The target is a trimeric LpxA-like family protein from Vibrionaceae.

Target sequence: MKSLAIVGAGGHGGVVADIASQSGFKLIDFYDDSKSIGTMVGTWIVKGCVKDLLQQQDNYAGIFVAIGHNEMRSILNEKIDPEKQITLIHPQAVVSTFANIGSGTVVMPGAIINAFAKIENGVIINSAAVIEHDCQVGNYAHVSPGAILAGNVTVGEYSWLGANCSIRQEISVGANAVVGMGAVVVENVKQATTVVGIPAKELSE

Starting nanobody (VHH): QLQLVESGGGLVQAGGSMRLSCAASRNILFYIVGWHRQAPGKQRELVAKIRFRTTVYADSVKGRFTISRDNTKNTVYLQMNSLKVEDTAVYYCAAFDLETSELYWGQGTQVTVSS

Folding the sequences together gives this model.
Amino acid sequence: MKSLAIVGAGGHGGVVADIASQSGFKLIDFYDDSKSIGTMVGTWIVKGCVKDLLQQQDNYAGIFVAIGHNEMRSILNEKIDPEKQITLIHPQAVVSTFANIGSGTVVMPGAIINAFAKIENGVIINSAAVIEHDCQVGNYAHVSPGAILAGNVTVGEYSWLGANCSIRQEISVGANAVVGMGAVVVENVKQATTVVGIPAKELSE
Amino acid sequence: QLQLVESGGGLVQAGGSMRLSCAASRNILFYIVGWHRQAPGKQRELVAKIRFRTTVYADSVKGRFTISRDNTKNTVYLQMNSLKVEDTAVYYCAAFDLETSELYWGQGTQVTVSS
């Protein structure tokens, strides 16, 4: 019987549990610092706070940090036994056998990850996102629903690619960058900057 | 809809210190939050911004100003030390929503540095 602990009992946590239940996990427990023991997430239950889980990781075959905030997800994953950090892929995601995906990553329904793409650790590849061939997506990045990365795109760690954005082939998006919802990126994005619009430009103000 | 309310402005002598506060109406965890300022006759300019642990400062304030936040109070602070007459401006709090790409502004607070 495969058992999973999920850190984070919010909306993202519920989605992750739904995916995990379709991936052979029969027992799913939630851990959350802001919810009482016994709080329900769908048919699943909060068993304790995060500190409780950290003291009993051996009870689970896997542990997944379902926190949407990139940096908080990273901090929590640093405390998880690396052997317990799993990756969850929805059955309706299309992932090339030539792609490489790290640990602690989730791939949502309808996402496409093409040949020779490298997805690192703790990444969120959200619903219907498209990662074309030879892309690289750094640790703890978030590729929001419907975002499209054309071929050979590199995305730095902790970056946030907004829903329905498009990134032209061979573009580099720096670490801690933000691409706004619906933006069309045709130039490299510097680290720690925010770009918006069509074509995407650094947010003026 | 996020509302931002600045406070802490006023009159201060050059060389003095002041702390601005920006209270948000809800959780700001998924926002890039910062301070901008607009001096009379000038365009609004970034002073400092913070996203989680990453901070960015305008060159003119590096070493003198410090941005910080308290997520439990949904509040962002700007500590301003060694104030100069050139720092006189209306200071605006701004927040950019990572999820929706919406940009919110406060109404501003006046800071006047007298010589």

All structures and outcomes here come from computation, so each verdict reflects a predicted interface score and not a measured affinity.

The first design changes arginine 53 to leucine, phenylalanine 96 to leucine and leucine 98 to isoleucine (numbering sequentially along the nanobody). It is far inferior by the score. In the starting CDR3, Phe96 lies against the target's Thr194, Val196 and Leu203, while Leu98 touches target Trp160 and Val178 and makes a backbone hydrogen bond to Trp160. The mutant cannot be placed reliably, so no single mutation can be blamed. The starting sequence remains the template, the design on which further mutations are made.

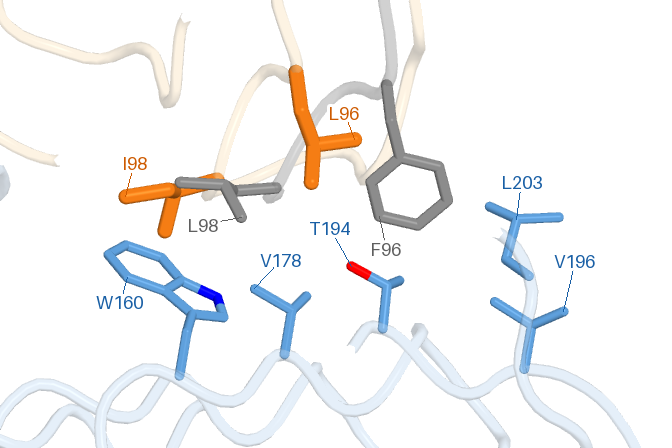
Phenylalanine 96 to leucine and leucine 98 to isoleucine, with old side chains gray, new ones orange, and target Trp160, Val178, Thr194, Val196 and Leu203 blue. Throughout, dashed lines are the polar contacts of just the one model drawn; the text goes by what most predictions agree on, which may be fewer bonds.

Mutating phenylalanine 30 to tyrosine in CDR1 is predicted to be helpful. Either ring rests against the target's Gly68, His69 and Trp160, but tyrosine also hydrogen-bonds to the backbone of Gly68 and His69. Its hydroxyl probably satisfies exposed peptide groups in that loop at no cost to the aromatic packing. This design becomes the template.

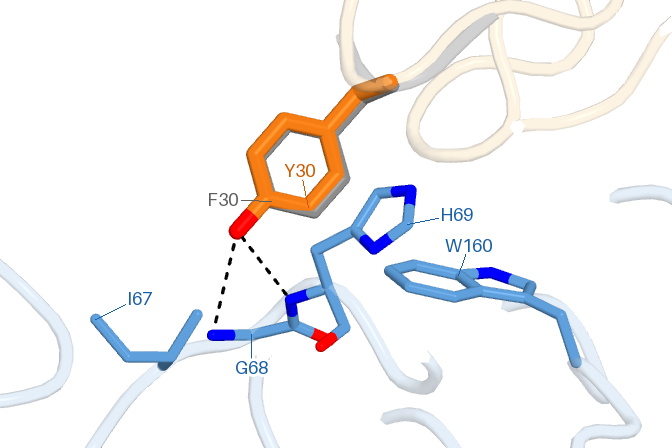
Phenylalanine 30 to tyrosine, beside target Gly68, His69 and Trp160.

Changing tyrosine 30 to glutamine along with arginine 53 to isoleucine gives a far inferior score. Gln30 keeps only a contact with target His69, without the hydrogen bonds, and the binder's Leu29 loses target Met72. In CDR2, Ile53 lacks the arginine's faint contact with target Ile75. A flexible amide may be a poor substitute for a broad ring, though either mutation could contribute. Neither is kept.

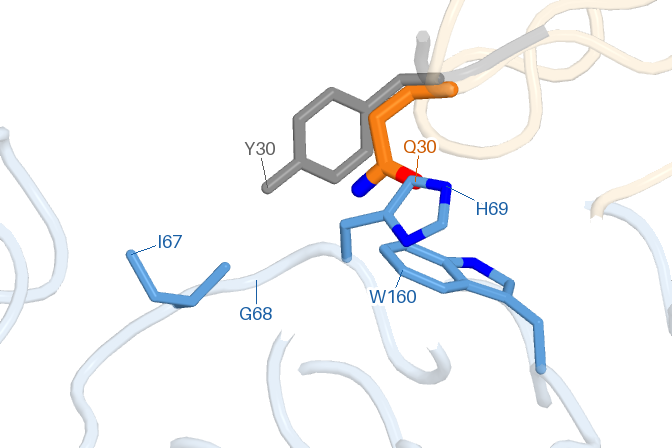
Tyrosine 30 to glutamine, near target Gly68, His69 and Trp160.

The next design combines isoleucine 32 to methionine, lysine 49 to leucine and phenylalanine 96 to valine, and is predicted to be very harmful. In the template, Ile32 of CDR1 meets target Val178, and Lys49 of CDR2 grazes target Ala192 through Thr194. Valine may be too short to cover the patch under the binder's Phe96, but there is no dependable model of the complex to check this against. The template stays.

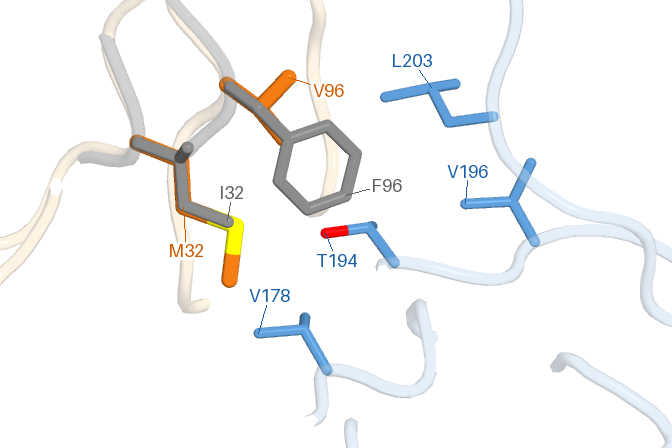
Phenylalanine 96 to valine and isoleucine 32 to methionine, laid onto the template's pose with target Val178, Thr194, Val196 and Leu203.

Reverting tyrosine 30 to phenylalanine while changing leucine 98 to isoleucine is predicted to be harmless, with about the same score. Both positions keep their packing, but the hydrogen bonds to target Gly68, His69 and Trp160 disappear. Given the earlier gain from tyrosine, the contacts do not explain the tie. It does suggest that Ile98 was not the main problem in the first design. The template keeps Tyr30 and Leu98.

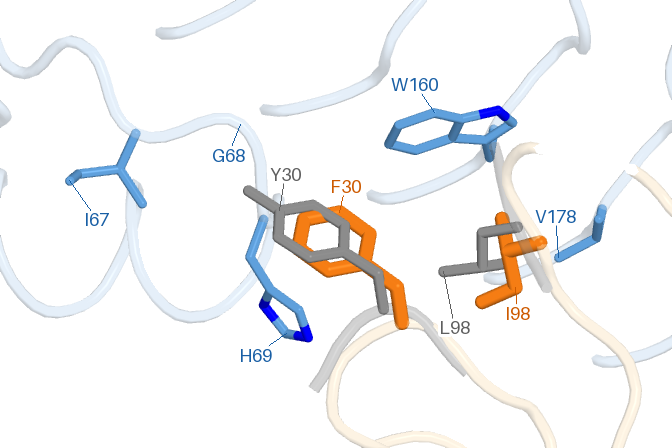
Tyrosine 30 to phenylalanine and leucine 98 to isoleucine, with target Gly68, His69, Trp160 and Val178.

Glutamate 102 to aspartate, in CDR3, leaves the score essentially level. Neither side chain contacts the target consistently, so shortening it while keeping the charge presumably matters little. The template is unchanged.

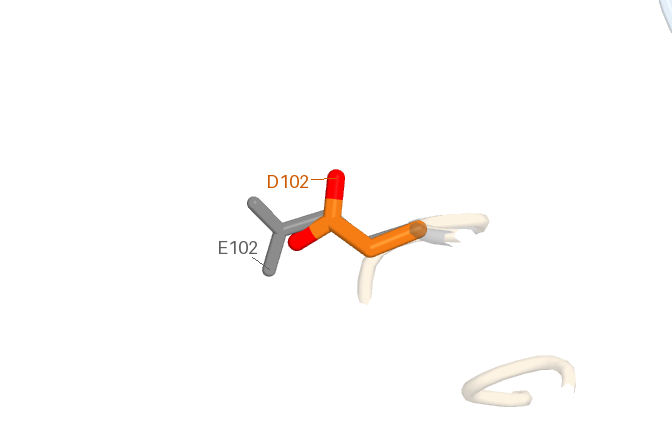
Glutamate 102 to aspartate, with no target residue close enough to draw.

A design with only leucine 29 to tyrosine is far inferior by the score. Leu29, in CDR1, sits against the target's His69 and Met72 and forms a backbone hydrogen bond to His69. With tyrosine, no convincing binding mode emerges. The larger, more rigid side chain may not fit where this target loop runs into a helix, and leucine stays.

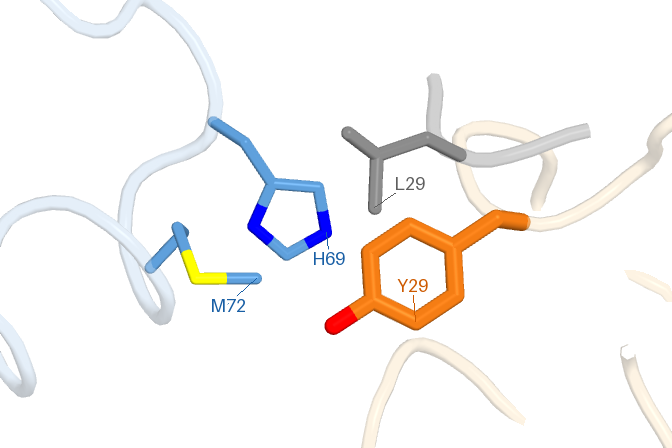
Leucine 29 to tyrosine, next to target His69 and Met72.

Together, leucine 98 to methionine, glutamate 99 to tyrosine and serine 101 to leucine are predicted to be very harmful. In the template's CDR3, Leu98 and Glu99 both touch target Trp160, and Ser101 hydrogen-bonds to the backbone of target Met181. A leucine side chain cannot make that bond, which is one plausible cost, but the mutant's placement is too uncertain to say more. All three are dropped.

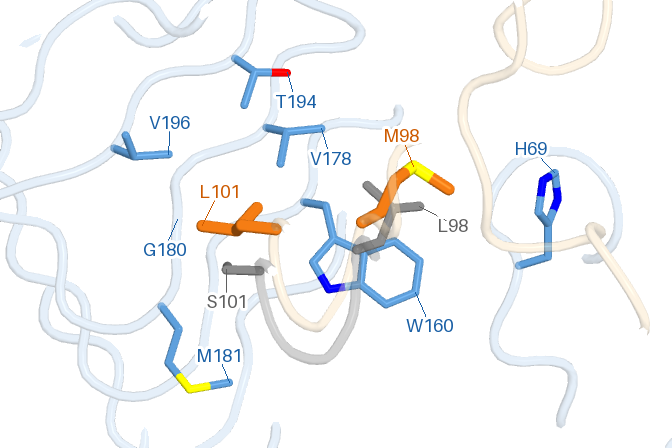
Serine 101 to leucine and leucine 98 to methionine, with target residues including Trp160, Val178, Gly180 and Met181.

Pairing isoleucine 32 to valine with glutamate 99 to arginine yields a design that is superior by the score. The smaller Val32 only brushes target Val178 and Thr194, while the binder's Phe96 now reaches Val178, perhaps using the freed space. Arg99 lies against target Trp160 as the glutamate did, and a cation generally suits an indole face better than an anion does. Either mutation could account for the gain, and both enter the template.

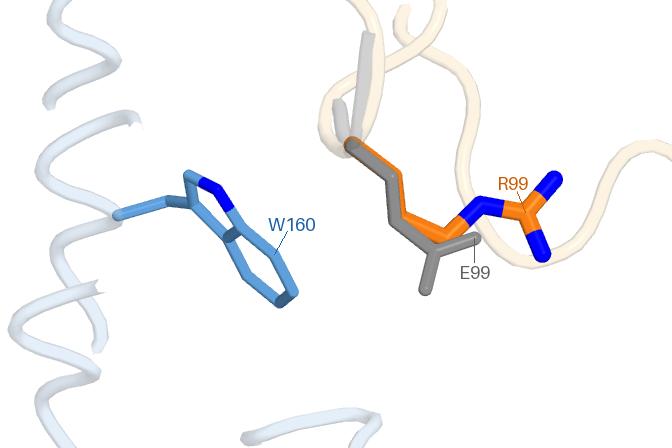
Glutamate 99 to arginine, beside target Trp160.

On its own, arginine 53 to phenylalanine is predicted to be very harmful. The arginine only skims target Ile75, whereas the new ring settles against target Glu71 and Tyr158. Meanwhile the binder's neighboring Phe52 loses Met72 and Ile75 on the target helix. The new contacts seem to come at the expense of more valuable hydrophobic ones, so Arg53 is retained.

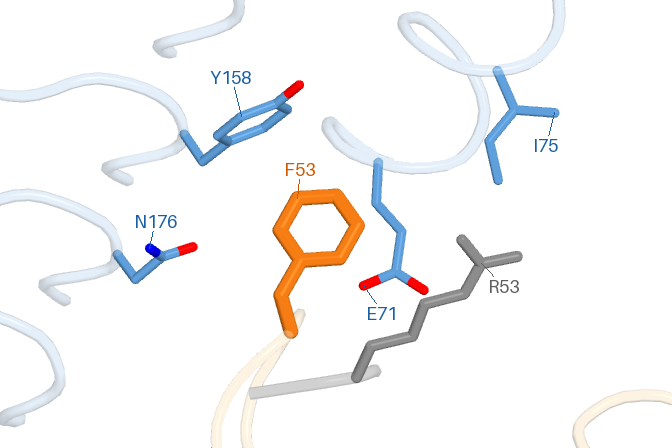
Arginine 53 to phenylalanine, with target Glu71, Ile75, Tyr158 and Asn176.

With lysine 49 to histidine and arginine 51 to glycine, the design scores as far inferior. The template's Lys49 hydrogen-bonds to the backbone of target Ala192. Its Arg51 does the same at target Tyr158, Asn176 and Ala177 while leaning on Val178. Long, basic side chains are well suited to reaching backbone carbonyls; histidine is shorter, and glycine has no side chain. That may be why this design finds no reliable docking position, and it is set aside.

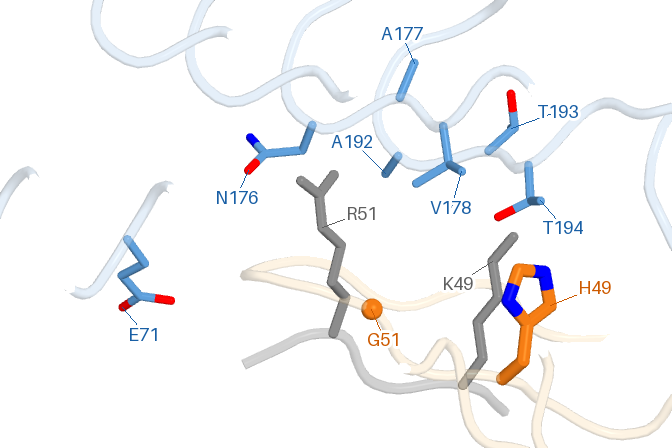
Arginine 51 to glycine and lysine 49 to histidine, near target Asn176, Ala177, Val178 and Ala192.

Valine 32 to tyrosine plus arginine 53 to isoleucine is predicted to do serious harm. The original residues make only light contact, Val32 with target Val178 and Thr194 and Arg53 with target Ile75, yet the mutant gives no trustworthy complex. Tyrosine might crowd the area used by the binder's Phe96, although its effect is not isolated. The template stands.

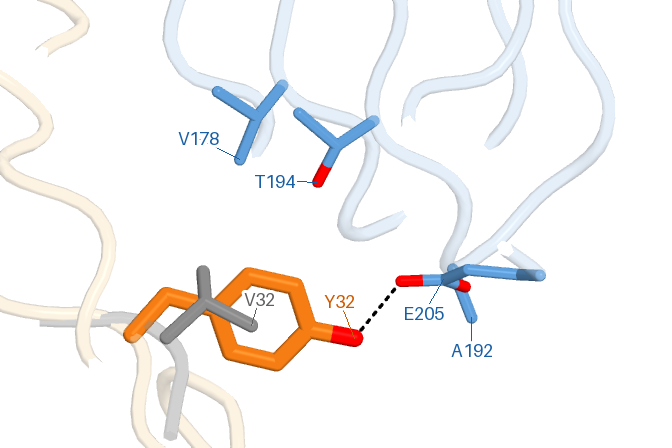
Valine 32 to tyrosine, with target Val178, Ala192, Thr194 and Glu205.

Another design carries lysine 49 to alanine, phenylalanine 52 to lysine and arginine 99 to phenylalanine. By the score it is far inferior. Alanine cannot supply the hydrogen bond to target Ala192, and Lys52 puts a charge where a ring covered target His69, Glu71, Met72 and Ile75. Phe99 removes the cation beside target Trp160. Any of these could matter, and without a credible structure they remain guesses. None is carried forward.

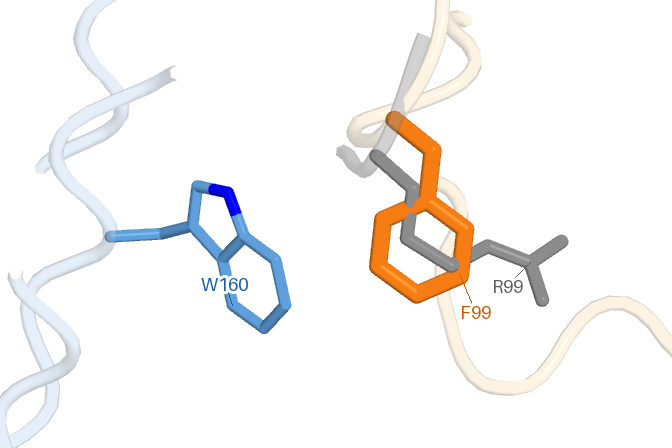
Arginine 99 to phenylalanine, laid onto the template's pose beside target Trp160.

Returning valine 32 to isoleucine while mutating leucine 103 to phenylalanine is predicted to be very harmful. Ile32 regains its packing with target Val178, and the binder's Phe96 loses that contact, which supports the idea that they compete for space. In CDR3, Phe103 hardly reaches target Leu203, which the leucine rested against. The binder's Leu29 also loses its backbone hydrogen bond to target His69. The blame cannot be divided, and the template keeps Val32 and Leu103.

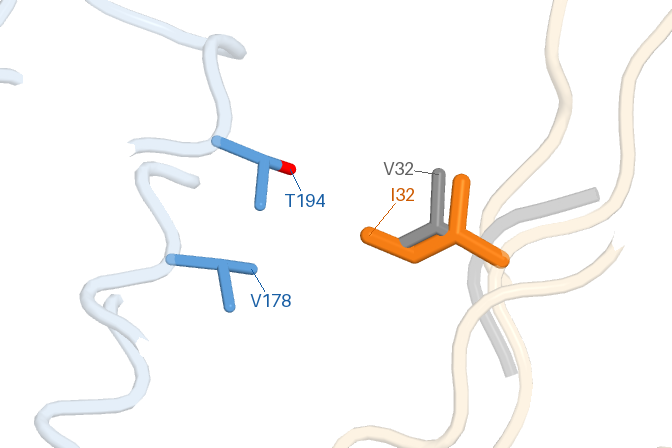
Valine 32 to isoleucine, near target Val178 and Thr194.

A far inferior score follows from lysine 49 to threonine with phenylalanine 96 to histidine. Threonine is probably too short to reach the backbone of target Ala192. Histidine offers a smaller, more polar ring to the largely nonpolar target patch of Val178, Thr194, Val196 and Leu203. Both readings rest on the old contacts, since the mutant cannot be positioned with confidence. The template is retained.

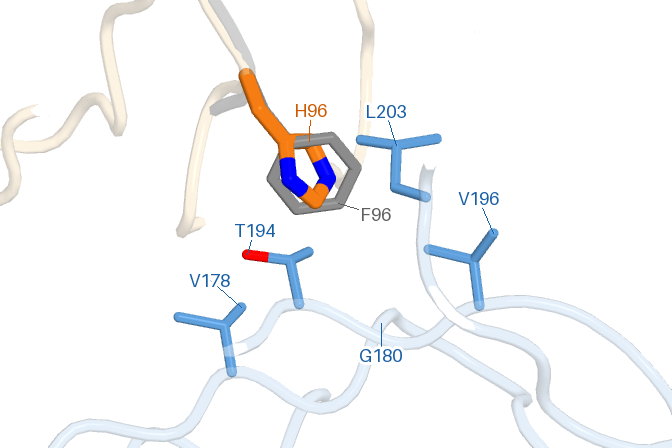
Phenylalanine 96 to histidine, laid onto the template's pose with target Val178, Thr194, Val196 and Leu203.

Combining threonine 54 to valine, leucine 98 to valine and glutamate 102 to aspartate is predicted to be helpful. Val54 in CDR2 touches target Asn176 just as threonine did. Val98 preserves the backbone hydrogen bond to target Trp160 and the packing with Trp160 and Val178, and Asp102 makes no lasting contact. These contacts do not explain the gain. Asp102 was neutral alone, which hints at one or both valines, and all three mutations join the template.

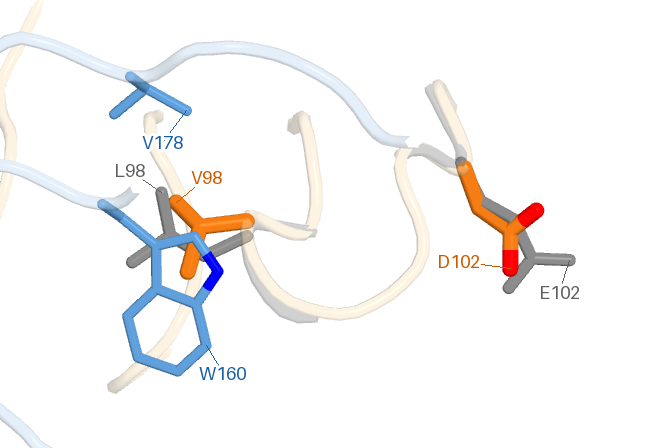
Leucine 98 to valine and glutamate 102 to aspartate, with target Trp160 and Val178.

Changing phenylalanine 52 to histidine and phenylalanine 96 to asparagine makes the design far inferior by the score. In the template, Phe52 covers target His69, Glu71, Met72 and Ile75, and Phe96 covers the patch around target Val196. With both made polar, the model finds no well-defined complex, plausibly because too much hydrophobic packing is lost. Both phenylalanines stay.

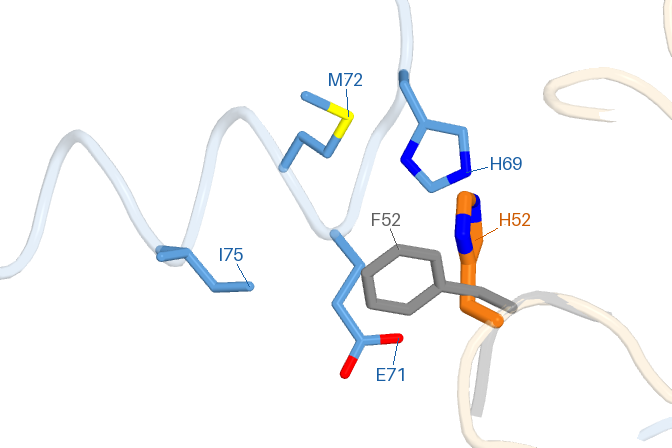
Phenylalanine 52 to histidine, laid onto the template's pose with target His69, Glu71, Met72 and Ile75.

The best design overall carries phenylalanine 30 to tyrosine, isoleucine 32 to valine, threonine 54 to valine, leucine 98 to valine, glutamate 99 to arginine and glutamate 102 to aspartate. It is far superior to the start by the score, and its interface is predicted with confidence.

Final sequence: QLQLVESGGGLVQAGGSMRLSCAASRNILYYVVGWHRQAPGKQRELVAKIRFRVTVYADSVKGRFTISRDNTKNTVYLQMNSLKVEDTAVYYCAAFDVRTSDLYWGQGTQVTVSS

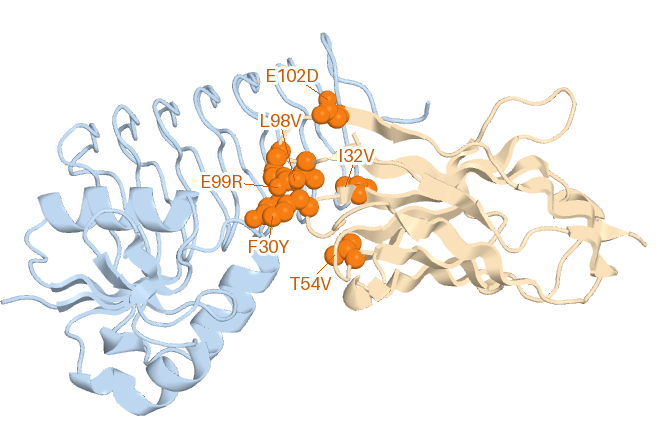
The whole final complex, with the target pale blue, the binder pale orange and side chains that differ from the start as orange spheres.

Against this target, the predictions favor a binder with aromatic side chains at positions 30, 52 and 96. Tyr30 lies against target Gly68, His69 and Trp160 and hydrogen-bonds to the His69 backbone, and it is the only gain traced to a single mutation. Phe52 covers the target helix around Met72 and Ile75, and Phe96 covers target Val178, Thr194, Val196 and Leu203. Around these rings, the favored designs keep hydrogen-bond donors aimed at the target's backbone: Lys49, Arg51 and Ser101. These donors and the two phenylalanines were only replaced in combinations, so their individual importance is inferred.

Elsewhere on the binder, the predictions favor modest aliphatic side chains, with leucine at 29 and 103 and valine at 32, 54 and 98, along with Arg99 beside target Trp160. They argue most directly against tyrosine at 29 and phenylalanine at 53. More tentatively, they disfavor extra bulk at 32 or 103, shorter replacements at 49 or 51, and smaller or more polar substitutes for Phe52 and Phe96.